Student: The target is an RHS repeat-associated core domain-containing protein from Serratia, possibly just one domain of it: MGCYLTPDPIGLAGGENPYAYVKNPLAWIDPLGLVPCPFKFSNNFETKLKKHAQDIYETSRKLGVPVAKGDKEGMKNFILSIVNDGSNLANPKFPWNTIESTSAYVKGKAVVLVNNSTNEILTFLHKDRISSFLQEAIK

The starting binder is a nanobody, numbered sequentially like the target: QVQLQESGGGLVQAGGSLRLSCAASGSIADVNYAGWYRQAPGKQREFVAISVGRSTLYAGSVKGRFTISRDNAKNTVYLQMNSLEPEDTAVYYCNVEYDEEEYWGQGTQVTVSA

The predicted pose of the binder on its target:
Amino acid sequence: MGCYLTPDPIGLAGGENPYAYVKNPLAWIDPLGLVPCPFKFSNNFETKLKKHAQDIYETSRKLGVPVAKGDKEGMKNFILSIVNDGSNLANPKFPWNTIESTSAYVKGKAVVLVNNSTNEILTFLHKDRISSFLQEAIK
Amino acid sequence: QVQLQESGGGLVQAGGSLRLSCAASGSIADVNYAGWYRQAPGKQREFVAISVGRSTLYAGSVKGRFTISRDNAKNTVYLQMNSLEPEDTAVYYCNVEYDEEEYWGQGTQVTVSA
Repeated sequence: MGCYLTPDPIGLAGGENPYAYVKNPLAWIDPLGLVPCPFKFSNNFETKLKKHAQDIYETSRKLGVPVAKGDKEGMKNFILSIVNDGSNLANPKFPWNTIESTSAYVKGKAVVLVNNSTNEILTFLHKDRISSFLQEAIK
Repeated sequence: QVQLQESGGGLVQAGGSLRLSCAASGSIADVNYAGWYRQAPGKQREFVAISVGRSTLYAGSVKGRFTISRDNAKNTVYLQMNSLEPEDTAVYYCNVEYDEEEYWGQGTQVTVSA
């Protein structure tokens, strides 16, 4: 792949991860002249959008960037705006479900989980309605 | 929906062992995680142990003494508690996350006498 995957794309953290203190690691890091891999939605992500539509409307409205009802492209763009801003990265690596390396992005009450191995967006969650494990992971 | 039922609690003397079980009404092979929390009287519920993917995580106060495990064939999550101390006295709750929703059991009392 001609891009690098976040949050530890090339093992530059040898014995230590140099990106642990960078609020926007995608914007601050270009160790090999590579660009970060684009985030993508799985083929069936529309089901997740429908399941979480009310959470998307609520969280986007509270952030002052409301997504119109039924606007699937707007919902995707809202999610992308969160993950493309590395300052929203709350946890660069934790296990979730069967995925060994998941990252969590948080803006306001919006929580977006990403598979670091593929840069696929896994789900959208409302911060006040996530499990106890996820609450701990995004502290 | 997943229903959880804990068992195996009881009264034990300090230094003793107990094995807690958490039977699930459905397959636990598909859960996002399975875990144990505990709540002592007058205190907030606190994390004890979590099994997520191939990883296990423990609270510092129980690490090395407690072991979480699963038996997917029996749809059961276990907590082996060794070298119990009076400070381990609490109601122990099993929980799982399934289909992005968290489910809790009713709890089982563990009492460790000095």

Where do they meet?

Tutor: On the target, the site takes in a loop from Pro95 to Glu100, which includes Trp96 and Asn97, and the stretch from Ser131 to Phe133. It also covers Lys48, Lys51 and His52 in a helical region, and Thr123 and Leu125 on a strand. All structures and outcomes here are computed from models of the interface, not measured. Each mutant is compared with the baseline, the best design so far.

Student: Binder Asp99 in CDR3 holds target Lys51 by a salt bridge and a backbone hydrogen bond. Any binding benefit from D99G?

Tutor: None. It's a large predicted liability, and no reliable docked arrangement emerges. Glycine probably hurts by removing the charge and loosening the loop.

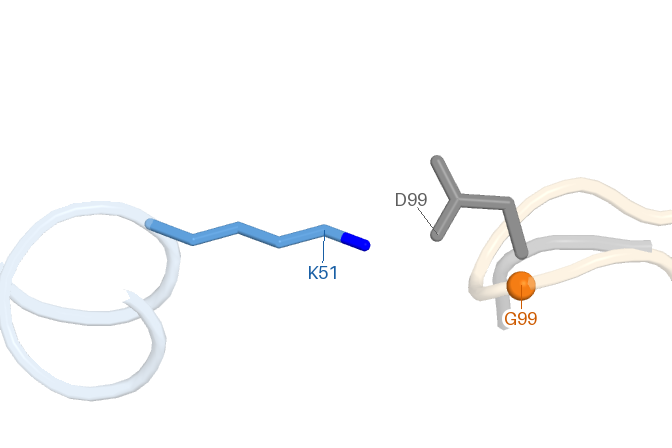
D99G near target Lys51, with the old side chain gray, the new one orange and target residues blue. Only one of the repeated predictions is pictured each time, with dashes for its possible hydrogen bonds; the text goes by what most predictions agree on, which may be fewer bonds.

Student: Binder Tyr33 in CDR1 hydrogen-bonds to target Ser131 and lies against it and Phe133. True or false: Y33S would cost some binding.

Tutor: False; it gains predicted binding and becomes the baseline. Ser33 makes no consistent contact, but binder Tyr37 now hydrogen-bonds to the backbone of target Phe133, binder Leu57 touches that residue, and binder Glu100 reaches target Trp96. Removing the ring may let the surfaces settle closer.

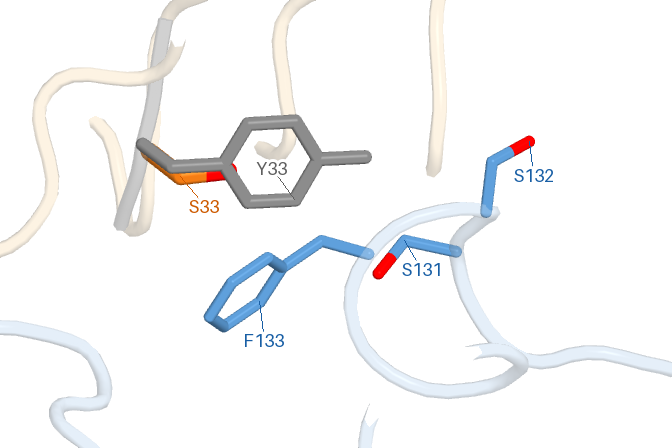
Y33S beside target Ser131, Ser132 and Phe133.

Student: In CDR2, Gly53 makes a backbone-to-backbone hydrogen bond with target Asn97, while Ser55 touches target Pro95 and hydrogen-bonds to target Glu100. How does G53S+S55R compare with the baseline?

Tutor: It probably outperforms it, and both substitutions carry forward. Ser53 keeps the backbone bond, rests on target Thr98, and hydrogen-bonds to that residue's backbone and to target Glu100. Arg55 still touches Pro95 and forms a salt bridge with the same glutamate. A hydroxyl and a positive charge both suit an acidic neighbor, so neither gets sole credit.

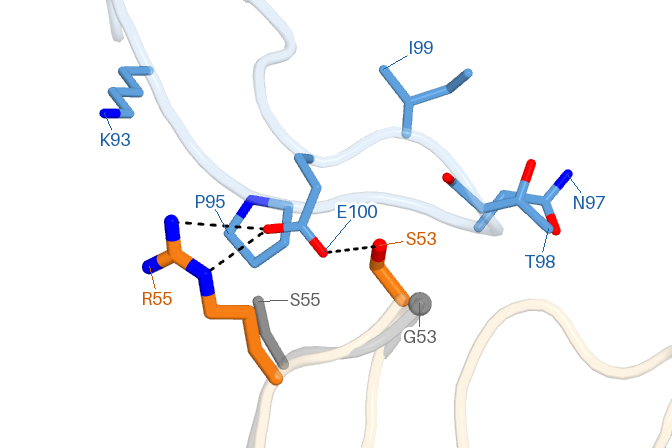
G53S+S55R along target Pro95, Asn97, Thr98 and Glu100.

Student: The binder's own Glu100, in CDR3, forms salt bridges with target Lys48 and Lys51, hydrogen-bonds to His52 and Thr123, and touches Trp96, Thr123 and Leu125. What happens to binding with E100I?

Tutor: It likely goes down sharply. The binder docks differently, with Ile100 against target Ile99, Leu113 and Leu122. A hydrocarbon side chain cannot pair with lysines, and the new nonpolar contacts apparently don't compensate.

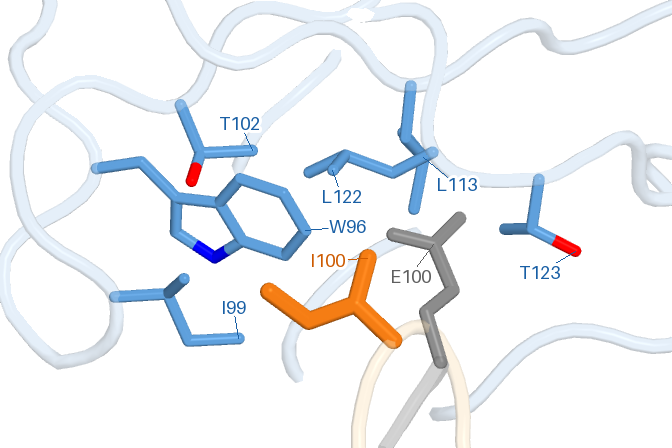
Overlay of E100I with target Ile99, Leu113 and Leu122.

Student: Binder Glu102, also in CDR3, touches target Ser131 and Ser132, hydrogen-bonding to Ser132's side chain and backbone. Is E102D expected to increase affinity?

Tutor: No; a decrease is expected. In a different pose, Asp102 pairs with target Lys48 and Lys51 instead. The charge is unchanged, so glutamate's extra length may be needed to reach Ser132.

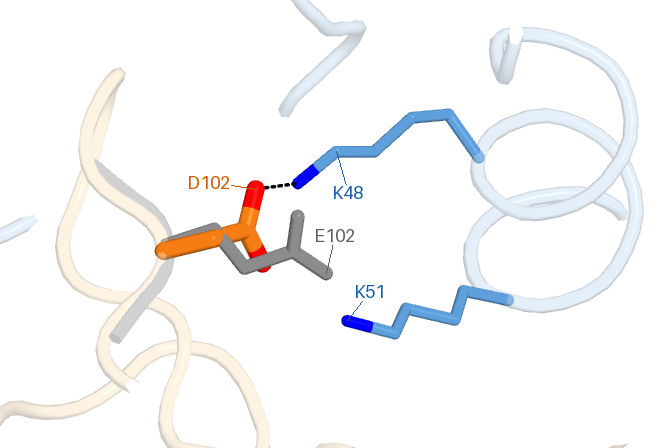
Overlay of E102D with target Lys48 and Lys51.

Student: Binder Ser53 bonds to target Asn97, Thr98 and Glu100. Binder Arg54 lies against that glutamate and makes a backbone hydrogen bond to it. Does S53T+R54H retain, exceed or fall short of baseline binding?

Tutor: It falls short in the prediction. Thr53 keeps the Asn97 and Glu100 bonds and touches Thr98 and Ile99, but loses the bond to Thr98's backbone. His54 only grazes the glutamate. The added methyl, the lost arginine or both could be responsible.

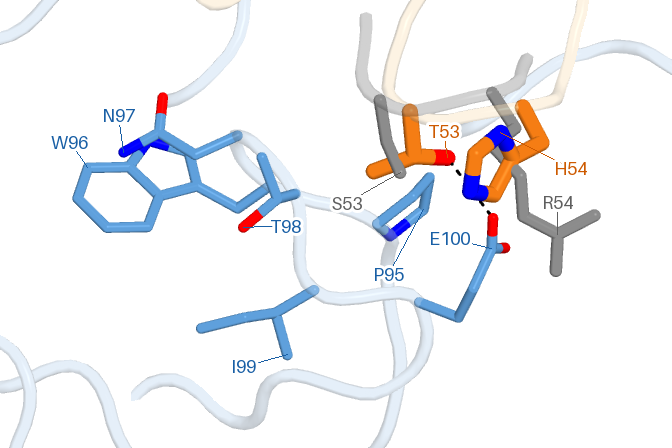
S53T+R54H beside target Asn97, Thr98, Ile99 and Glu100.

Student: Binder Asp99 pairs with target Lys51, and binder Glu100 with both Lys48 and Lys51. Any benefit from D99I+E100Y?

Tutor: None; the predicted loss is large. The binder sits differently, with Ile99 just brushing target Leu113, Thr123 and Leu125. Tyr100 touches Leu122 and Thr123 and makes a backbone hydrogen bond to Lys48. Neither newcomer can form a salt bridge, which is the likely problem.

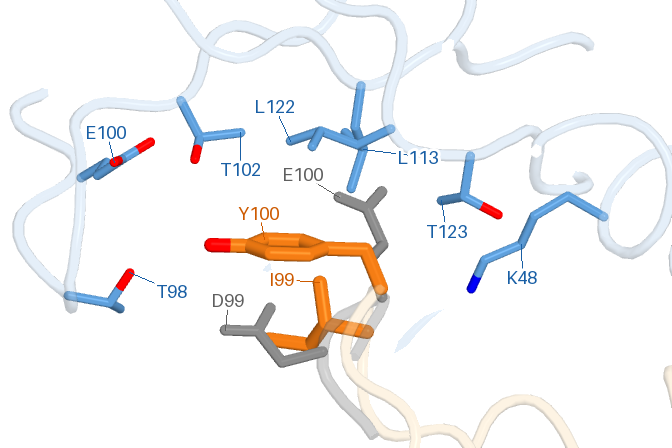
Overlay of D99I+E100Y with target Lys48, Leu113, Leu122 and Thr123.

Student: Besides its salt bridges, binder Glu100 hydrogen-bonds to target His52 and Thr123. True or false: E100T would cost binding.

Tutor: True, much of the predicted binding is lost, and the model finds no convincing pose. Threonine is polar, but presumably lacks the charge and reach this spot needs.

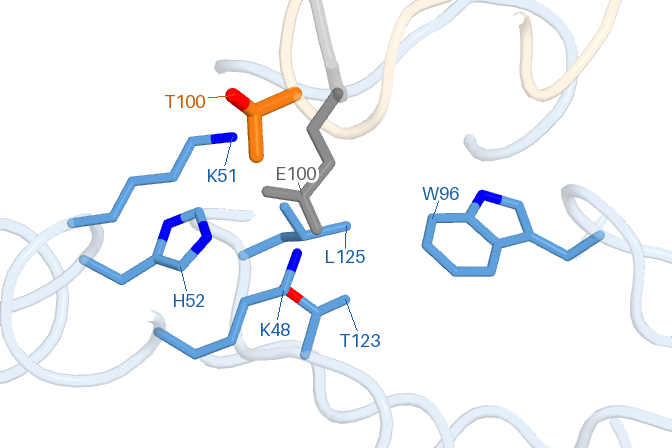
E100T among target Lys48, Lys51, His52, Thr123 and Leu125.

Student: Binder Asn32 in CDR1 touches and hydrogen-bonds to target Asn97, and binder Arg54 rests on target Glu100. How does N32Q+R54K compare with the baseline?

Tutor: It probably matches it, so the baseline stays. Gln32 touches Asn97 without the hydrogen bond, and Lys54 hardly contacts the glutamate. Both keep their chemical character, and the lost contacts seem dispensable here.

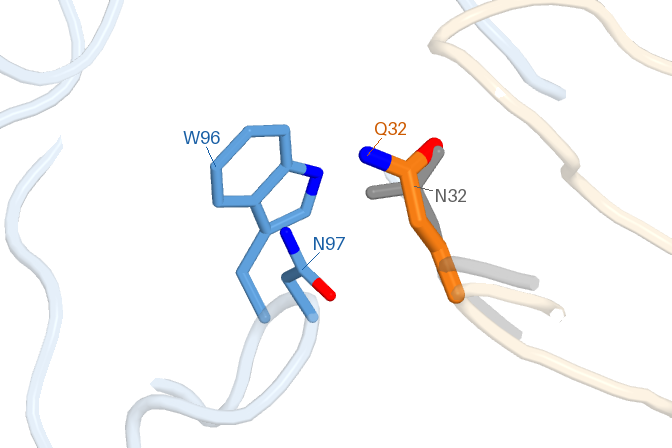
N32Q beside target Trp96 and Asn97.

Student: What happens with E100Y alone, replacing the binder glutamate that bridges target Lys48 and Lys51?

Tutor: Binding likely drops steeply. The pose shifts, and Tyr100 lies on target Leu122 and Thr123. Binder Asp99 and Glu101 pick up contacts with Lys48, but binder Asn32 and Ser53 lose their bonds to target Asn97, and Val52 leaves Pro95. This suggests the glutamate positions the whole binder.

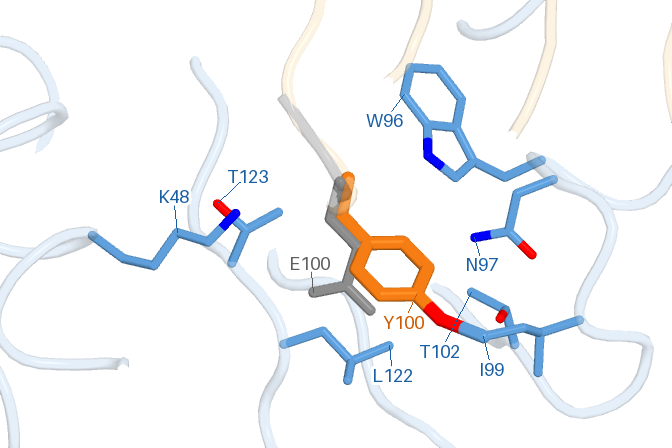
Overlay of E100Y with target Lys48, Asn97, Leu122 and Thr123.

Student: Binder Leu57 in CDR2 rests against target Phe133. Is L57Y expected to increase affinity?

Tutor: No; a decrease is expected. Tyr57 touches target Pro95 instead. Binder Asn32 gains contact with Trp96 but loses its Asn97 bond, Ser53 loses its bond to target Glu100, and Arg55 leaves Pro95. The larger ring may unsettle its neighbors.

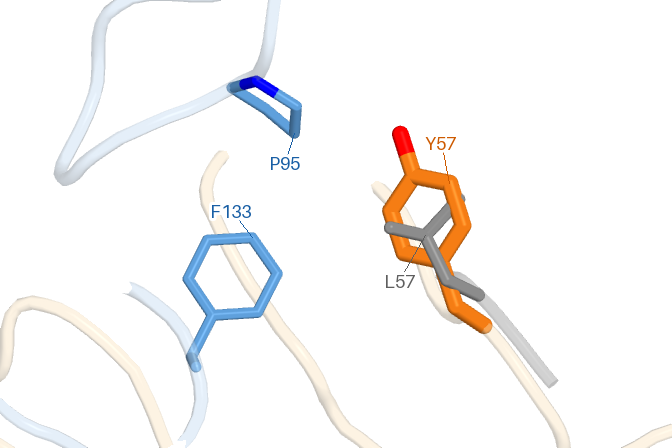
L57Y with target Pro95 and Phe133.

Student: Binder Asn32 hydrogen-bonds to target Asn97. Does N32D retain, exceed or fall short of baseline binding?

Tutor: It is predicted to fall far short, and Asp32 has no lasting contact. The mutant with Gln32 also lacks that hydrogen bond yet holds up, so the negative charge is the likelier culprit.

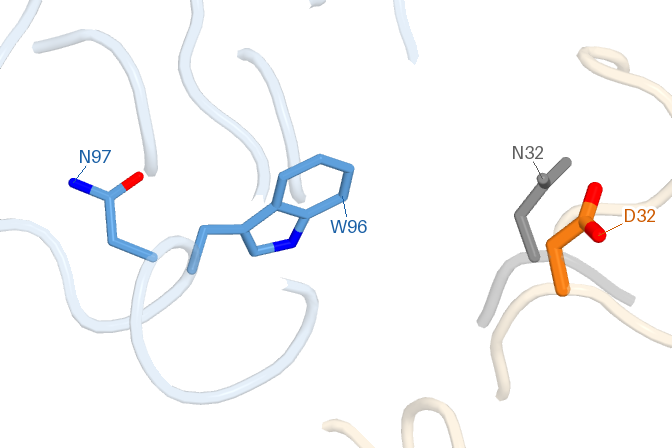
N32D beside target Trp96 and Asn97.

Student: Binder Glu97 in CDR3 touches and hydrogen-bonds to target Ser131. Any benefit from E97D?

Tutor: Yes, a predicted benefit, and it becomes the baseline. Asp97 keeps both interactions and also touches target Trp96. Binder Asn32 trades its packing on target Asn97 for a backbone-to-backbone bond with it and contact with Trp96, while binder Ser33 now meets Phe133. The shorter acid seems to permit a snugger fit.

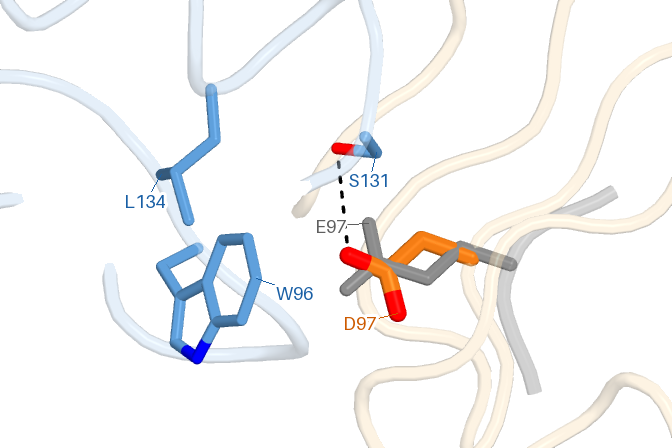
E97D with target Trp96, Ser131 and Leu134.

Student: Binder Ser53 hydrogen-bonds to the backbones of target Asn97 and Thr98, and to target Glu100. True or false: S53V would cost binding.

Tutor: True, and the predicted loss is large. Val53 touches Pro95, Thr98 and Glu100 but makes none of those bonds. Binder Asn32 and Leu57 gain packing, while Ser33 leaves Phe133 and Arg54 loses its bond to the glutamate. A branched side chain with no hydroxyl probably fits this polar loop poorly.

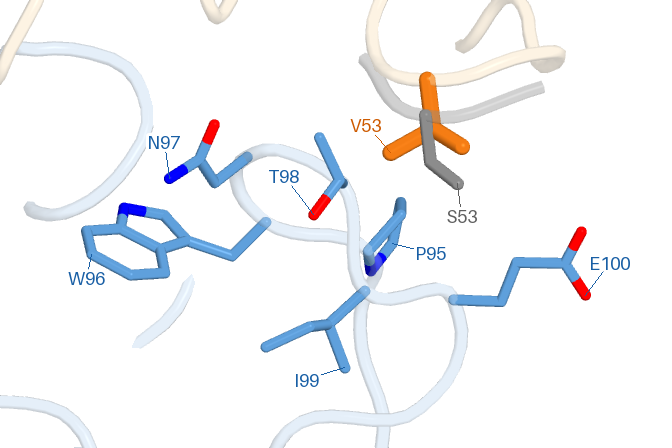
S53V along target Pro95, Asn97, Thr98 and Glu100.

Student: In this baseline, binder Arg55 touches only target Pro95. How does R55G compare?

Tutor: It probably underperforms by a wide margin, with no dependable pose. One lost contact hardly explains that. Glycine may make CDR2 too flexible, or the charge may matter near target Glu100.

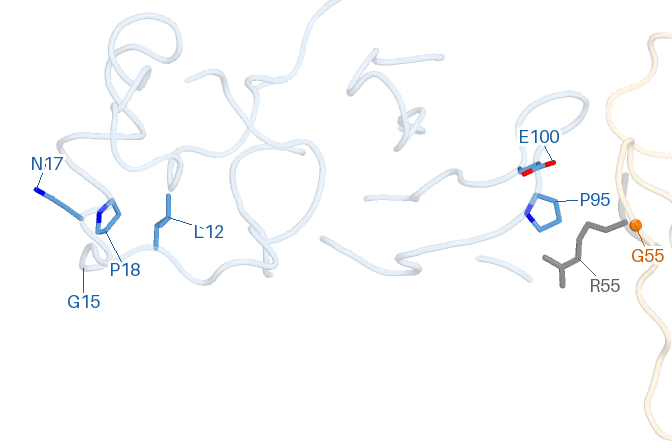
R55G with target Pro95 and Glu100.

Student: Which design comes out best?

Tutor: Y33S+G53S+S55R+E97D, with a confidently modelled interface and predicted binding far better than the start: QVQLQESGGGLVQAGGSLRLSCAASGSIADVNSAGWYRQAPGKQREFVAISVSRRTLYAGSVKGRFTISRDNAKNTVYLQMNSLEPEDTAVYYCNVDYDEEEYWGQGTQVTVSA

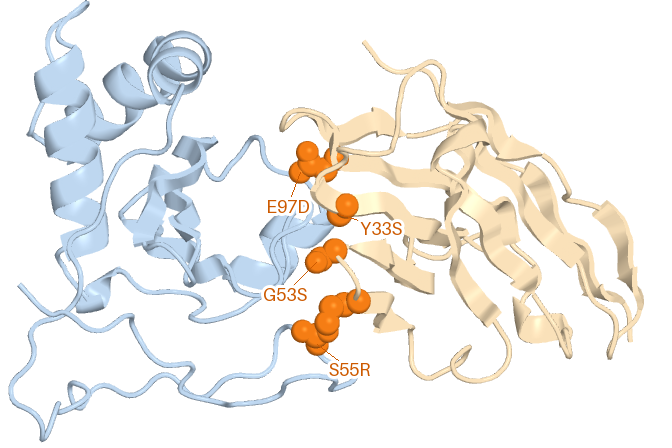
The final complex, with the target pale blue, the binder pale orange and side chains that differ from the start as orange spheres.

Student: So what does this target want from a binder?

Tutor: The predictions favor an acidic CDR3: Asp99 and Glu100 facing the target's lysine pair, a long glutamate at 102 for target Ser132, and a short aspartate at 97 beside target Trp96 and Ser131. Along the target's Pro95 loop, they favor serine at binder position 53, arginine at 55 and a neutral amide at 32. Small Ser33 works with binder Ile50 and Val52 to cover target Phe133.

They disfavor removing either acid at binder positions 99 and 100, shortening 102, and placing an acid at 32, valine at 53, glycine at 55 or tyrosine at 33 or 57.